# Fitting a nanobody to a Ruminococcus single-stranded DNA-binding protein

How can a binder bury greasy side chains on a surface crowded with charges? On this single-stranded DNA-binding protein from Ruminococcus, methionine, tryptophan and phenylalanine lie among arginine and acidic residues, beside a strand that offers backbone hydrogen bonds.

Target sequence: MLNKFMVTGRLTADPEIQTKGESRLCKFTIACDRPKRKGEENPETDFFNCTAWNRNADMIVDWFGKGDMVTLVGAVHINRFEKDGQKRSSTEVKVEEIHFNGGKKRENTAPTDSGYDNPYAGTEDDPLF

Starting nanobody (VHH): QVQLQESGGGLVQPGGSLRLSCAASGDDILILSAGWYRQAPGHQRELVAVKKGRKDAKYTESVKGRFTISRDNARKMVYLQMNSLKPEDTAVYYCNADLALDYVISEEEYDYWGQGTQVTVSS

Structure prediction before any mutation:
């Protein structure tokens, strides 16, 4: 079945790699600004929780830091579980491809705080029903 | 078709310098990570230096402060600058790289090796 998601956004934090058995895992969040509406000072921002495995995990950690722009192709996975007797779900983007725009390395500047905190970090999605 | 080709090896006296070059052939490629390995007669191949993504390079202890790895994606080149060479540095040096083809990274991994270049340090 077709399940494809494509997004360009900026990392909200420096990514970290984890070892899970024989696999490597990187969980990270990207911020994607919506187009500004007339009169808006700041755009609305969507936050996407992403999971990369093995080579893709290595590449995220090796190439990107907080505030860096990345273009991803992946699949949306909805994980269902129970917590405190309630059925819950969480949505993640499983990274399949990482795309470079053939662009040059950005000039080295002191890392600036992107101003993006993921307001959903550490929270579970609302009950679906 | 992608190939790696080393150059710059040779004979040098102790205390001398050499710069090894590794050219990656191919269109629309990005060098994701690169490394230099060496193998002396009677020894196993050992890692000398590695550069992964935008992270700081890492070196085996015996070459720290003397060798510098660099990567130039505009020219599709990897370099190893070797200073203060010692007889113990005598070996065949191999370039190794992981490449993004068509500027895309996917789960499929391709690991490329050069044919090696001889470095000999003797008085």
């Amino acid at each position: 079945m077709l399940n494809k998601f494509m997004v360009t956004g900026r990392l909200t934090a420096d990514p970290e790699i984890q070892t899970k058995g024989e696999s490597r895992l990187c969980k990270f969040t990207i911020a994607c600004d919506r187009p500004k509406r007339k009169g808006e000072e700041n755009p609305e921002t969507d936050f996407f929780n992403c999971t990369a495995w093995n080579r893709n995990a290595d590449m995220i950690v090796d190439w990107f830091g907080k505030g860096d722009m990345v273009t991803l192709v992946g699949a949306v996975h909805i994980n269902r579980f129970e917590k405190d007797g309630q059925k819950r779900s969480s949505t993640e983007v499983k990274v399949e491809e990482i795309h470079f725009n053939g662009g040059k390395k950005r000039e080295n500047t002191a890392p600036t705080d992107s101003g993006y905190d993921n307001p959903y970090a550490g929270t579970e999605d609302d009950p679906l029903f | 078709q992608v190939q790696l080709q080393e150059s710059g090896g040779g004979l040098v006296q102790p205390g001398g310098s050499l710069r090894l070059s590794c050219a990656a052939s191919g269109d629309d490629i990005l060098i994701l990570s690169a490394g230099w390995y060496r193998q002396a007669p009677g020894h196993q191949r050992e890692l000398v230096a590695v550069k992964k993504g935008r992270k700081d390079a890492k070196y085996t202890e015996s070459v720290k402060g003397r060798f510098t790895i660099s990567r130039d994606n505009a020219r599709k080149m990897v370099y190893l600058q070797m200073n203060s060479l010692k007889p113990e540095d005598t070996a065949v040096y191999y370039c190794n790289a992981d490449l993004a083809l068509d500027y895309v990274i996917s789960e499929e991994e391709y690991d490329y090796w050069g044919q090696g270049t001889q470095v000999t340090v003797s008085s």

All structures and binding outcomes here are computed, and none has been tested experimentally. Residues are numbered sequentially along each chain, not by an antibody scheme. Every substitution is in the binder, and each design is built on and compared with the reference, the best design so far.

## CDR2 and the target helix

Q: What would you expect Lys52Arg/Gly53Asp/Lys55Gly to do to binding?

A: Probably weaken it, and the design has no reliable predicted pose. In the reference, binder Lys55 lies against target Val61 and forms a salt bridge with target Asp62. Glycine can do neither, and the new Asp53 may repel that same aspartate, though the substitutions cannot be judged separately.

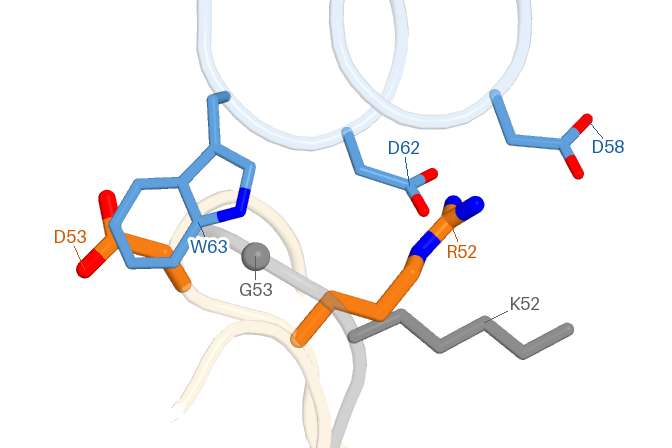
Gly53Asp and Lys52Arg laid onto the earlier pose near target Asp58, Asp62 and Trp63, with old side chains gray, new ones orange and target residues blue. The close-ups each come from a single predicted structure, whose polar contacts are dashed; the text counts only contacts that most of the models share.

## CDR3 and CDR1 between helix and strand

Q: What happens to binding with Ile105Val/Ser106Thr?

A: It is predicted to improve greatly, and this becomes the reference. Binder Val105 keeps isoleucine's contacts with target Met59, Ile98 and Phe100, including the backbone hydrogen bond to Ile98, and adds target Arg55. Binder Thr106 retains serine's backbone hydrogen bond to that arginine, and binder Leu99 gains one. The two β-branched residues may seat the loop more snugly.

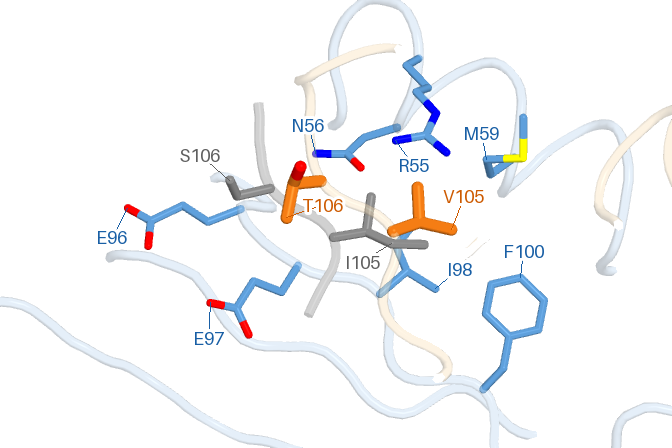
Ile105Val and Ser106Thr with target Arg55, Met59, Ile98 and Phe100.

Q: Is Leu32Val/Lys52Arg/Lys58Glu worth making?

A: Probably, yes. A gain in binding is predicted, and all three are carried forward. Like leucine, binder Val32 rests against target Met59, Trp63 and Phe100, but it adds a backbone hydrogen bond to Trp63, perhaps because a shorter side chain allows a closer approach. Binder Arg52 leans on target Asp62, which lysine only grazed. Binder position 58 has no lasting contact either way.

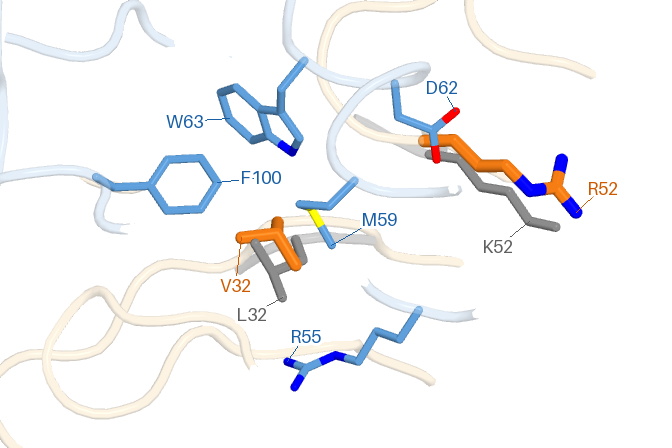
Leu32Val and Lys52Arg with target Met59, Asp62, Trp63 and Phe100.

Q: What does Val104Ile do to affinity?

A: Nothing meaningful in the prediction, so the reference stands. Both side chains lie against target Glu97 and His99, and the extra carbon finds no new partner.

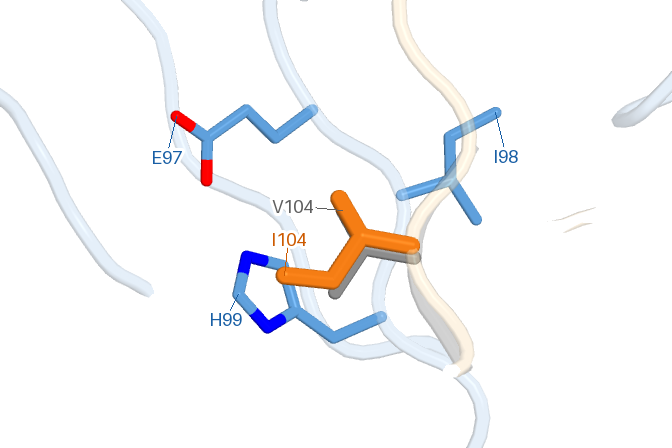
Val104Ile with target Glu97, Ile98 and His99.

Q: How does predicted affinity change with Asp98Leu?

A: It falls sharply. Binder Asp98 forms a salt bridge with target Arg55. Leucine touches that arginine and target Met59 but cannot pair with the charge, which probably explains the loss. Binder Val32 also loses its hydrogen bond to target Trp63.

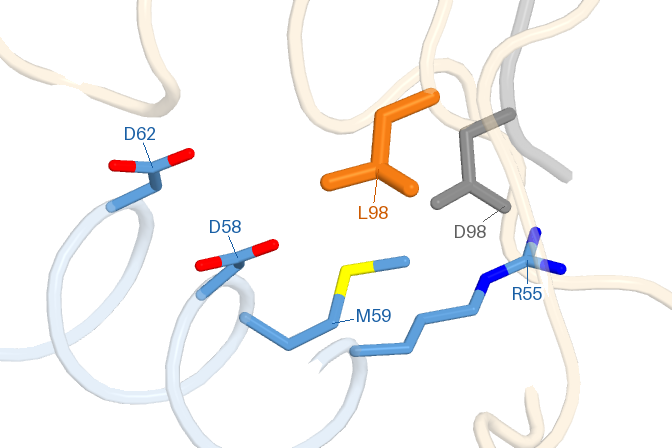
Asp98Leu with target Arg55, Asp58, Met59 and Asp62.

## Around target Asp62, Trp63 and Arg55

Q: What would you expect from Gly53Phe/Lys55Tyr?

A: Probably much weaker binding, with no dependable pose. Binder Gly53 just brushes target Asp62, Trp63 and Asp125, and a ring may not fit there. Tyrosine also removes the charge that binder Lys55 offers target Asp62.

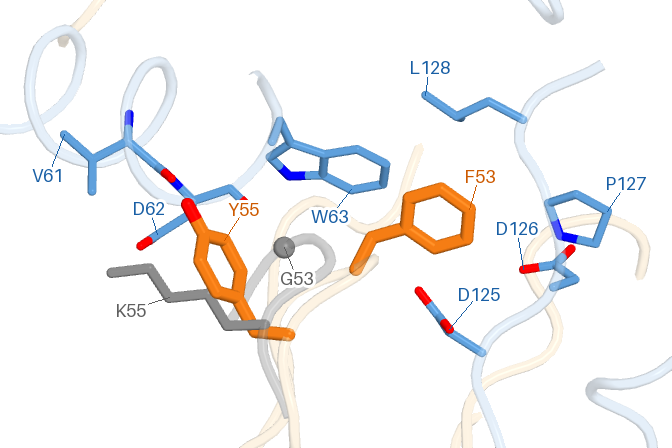
Lys55Tyr and Gly53Phe laid onto the earlier pose near target Val61, Asp62, Trp63 and Asp125.

Q: What happens with Arg54Leu/Asp98Trp/Thr106Leu?

A: Predicted binding gets far weaker. The pose moves, although binder Leu54 keeps arginine's backbone hydrogen bond to target Asp62 and its contact with target Trp63. Binder Trp98 replaces the salt bridge to target Arg55 with packing, while binder Leu106 gives up its hydrogen bond to that arginine and meets target Glu97. Lost polar pairing is again a plausible cause.

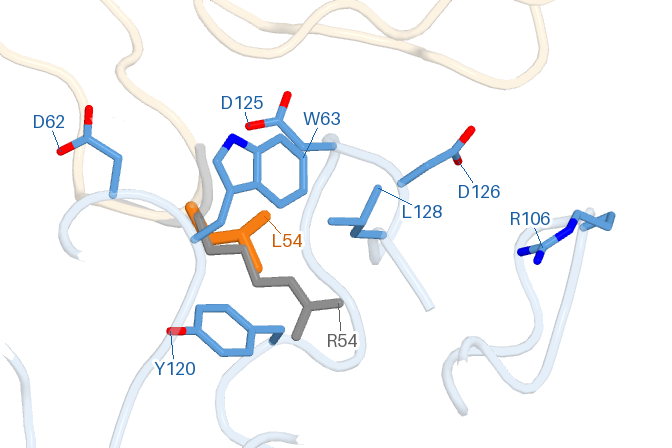
Arg54Leu with target Asp62, Trp63, Asp125 and Leu128.

Q: Is Leu99Phe worth making?

A: Probably, yes. Binding is predicted to strengthen, making this the reference. Binder position 99 keeps its backbone hydrogen bond to target Arg55, and the ring adds no target contact. The pose shifts, bringing binder Ala100 against target Phe100 but breaking the salt bridge from binder Lys55 to target Asp62. These contacts do not clearly explain the gain.

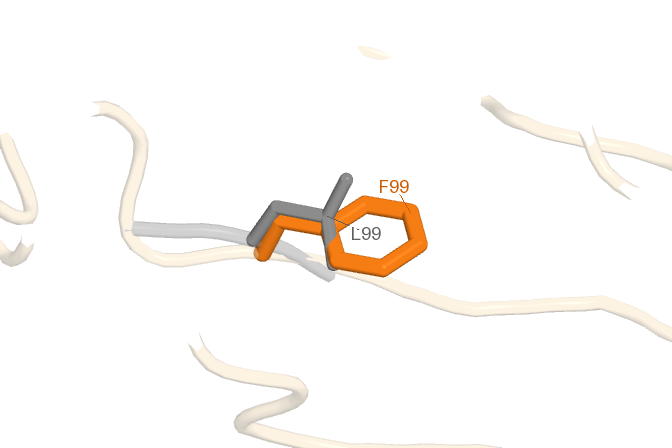
Leu99Phe, with no target residue close enough to be drawn.

Q: What does Gly53Ala/Tyr103Gly do to affinity?

A: It lowers predicted affinity greatly. Binder Ala53 presses on target Trp63 in a shifted pose. Binder Gly103 preserves the backbone hydrogen bond to target Phe100 but loses tyrosine's packing against it. Crowding at the first position or looseness at the second could be responsible.

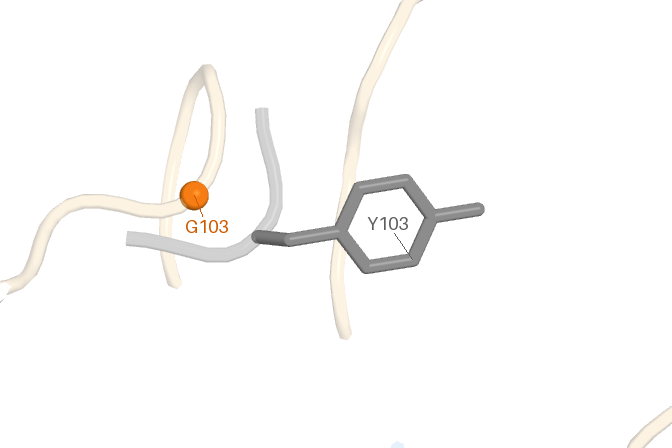
Tyr103Gly, with the old binder laid onto the new pose and no target residue near enough to show.

Q: How does predicted affinity change with Gly53Lys?

A: It drops steeply. Binder Lys53 gains a backbone hydrogen bond to target Asp62 and contact with target Trp63, but the pose shifts. Binder Arg54 loses its backbone hydrogen bond to target Asp62, and binder Val32 loses its own to target Trp63. This lone substitution suggests that the loop needs glycine's small size or backbone freedom, even beside a complementary charge.

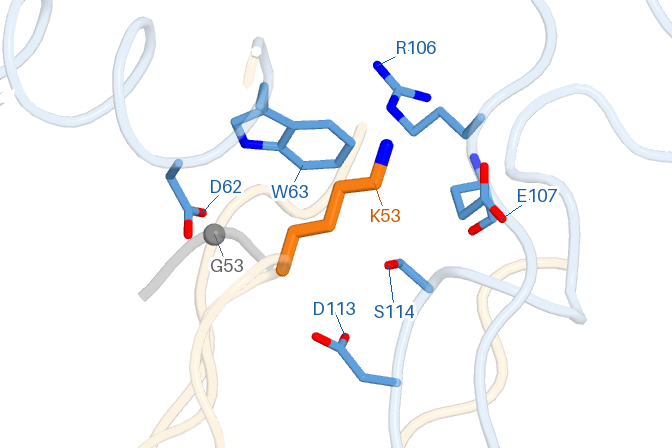
Gly53Lys with target Asp62 and Trp63.

## The hydrophobic patch and its rim

Q: What would you expect Val32Leu/Val105Ile to do?

A: Probably weaken binding considerably. Both positions return to their starting residues and still touch target Met59 and Phe100. However, binder Leu32 lacks the hydrogen bond to target Trp63, and binder Ile105 trades packing on target Arg55 for target Ile98. Binder Arg52 also leaves target Asp62. The smaller valines appear to fit better, at least as a pair.

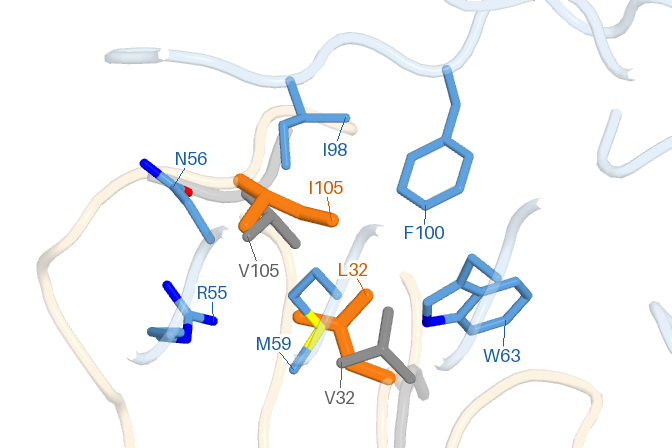
Val105Ile and Val32Leu with target Arg55, Met59, Trp63, Ile98 and Phe100.

Q: What happens to binding with Glu109Thr?

A: It is roughly unchanged in the prediction, and the reference stays. Binder Glu109 forms a salt bridge with target Arg24 and lies against target Arg55, whereas threonine only skims the latter. That bridge seems dispensable, perhaps because water competes for it.

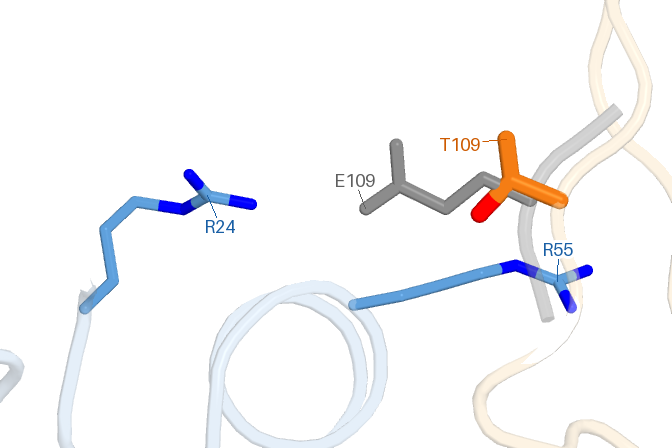
Glu109Thr with target Arg24 and Arg55.

## Across the binding loops

Q: Is Gly53Tyr/Asp102Tyr/Val104Ile worth making?

A: Probably not. Binding is predicted to fall a long way, and no convincing pose emerges. Val104Ile was neutral alone, and binder Asp102 has no stable target contact to lose. Suspicion falls on the ring replacing binder Gly53 beside target Asp62 and Trp63, although binder Tyr102 could contribute.

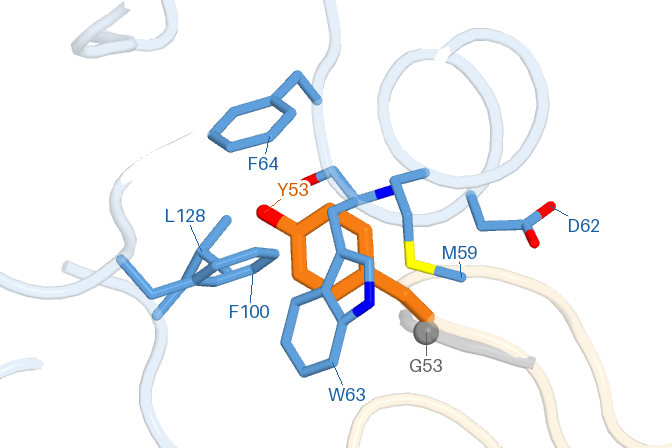
Gly53Tyr laid onto the earlier pose near target Met59, Asp62, Trp63 and Phe100.

Q: What does Leu30Met/Arg54Tyr/Val105Tyr do to affinity?

A: It lowers it markedly in the model. Binder Met30 reaches beyond target Phe100 to target Trp63 and Leu128, and binder Tyr54 keeps the backbone hydrogen bond to target Asp62. Binder Tyr105, however, loses contact with target Phe100, while binder Phe99 and Thr106 lose their hydrogen bonds to target Arg55. A bulky ring at 105 may displace CDR3, though it is not tested alone.

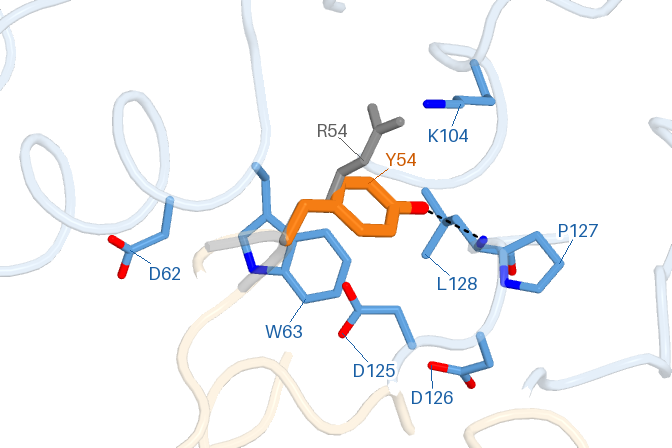
Arg54Tyr with target Asp62, Trp63, Asp125 and Leu128.

Q: How does predicted affinity change with Arg52Phe/Lys55Ser/Phe99Asn?

A: It falls heavily, and no pose can be trusted. The design removes two positive side chains that touch target Asp62, along with the ring favored at binder position 99. Any of these losses could matter.

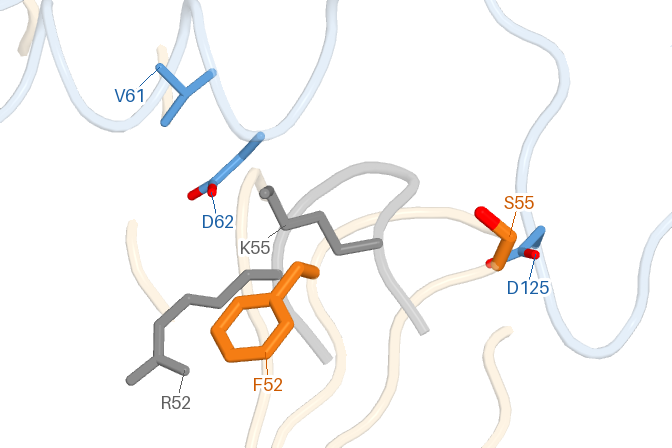
Arg52Phe and Lys55Ser laid onto the earlier pose near target Val61, Asp62 and Asp125.

## What this target wants from a binder

The best design overall carries Leu32Val/Lys52Arg/Lys58Glu/Leu99Phe/Ile105Val/Ser106Thr. It is predicted to bind far better than the start, with moderate confidence in its interface.

Its sequence: QVQLQESGGGLVQPGGSLRLSCAASGDDILIVSAGWYRQAPGHQRELVAVKRGRKDAEYTESVKGRFTISRDNARKMVYLQMNSLKPEDTAVYYCNADFALDYVVTEEEYDYWGQGTQVTVSS

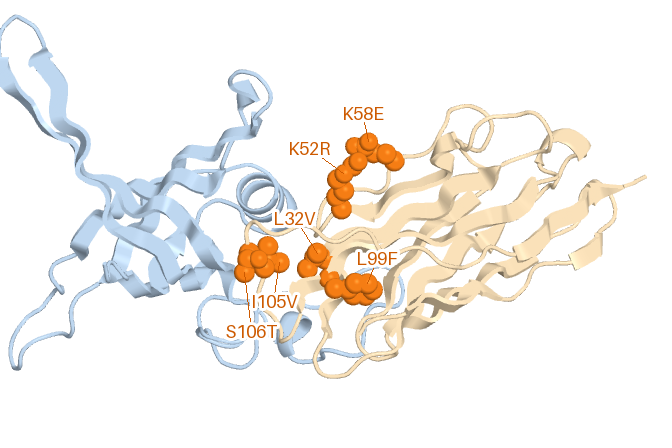
The whole final complex, with the target pale blue, the binder pale orange and side chains that differ from the start as orange spheres.

The predictions favor compact valines at binder positions 32 and 105, against target Met59 and Phe100, with backbone hydrogen bonds from binder 103 and 105 to target Phe100 and Ile98. At target Arg55, they favor a negative charge at binder 98 and backbone hydrogen bonds from binder 99 and 106. Phenylalanine is preferred to leucine at 99, for reasons that remain unclear.

Beside target Asp62 and Trp63, they favor binder Gly53. Positive neighbors at 52 and 55 and tyrosine at 103 are sensible to keep, though none is changed alone. Binder 104 tolerates isoleucine, and 109 tolerates threonine.

The changes to avoid are a side chain at binder 53, a hydrophobic residue at 98, and extra bulk at 32 and 105 together. On this surface, added contacts do not appear to repay the loss of well-placed polar bonds.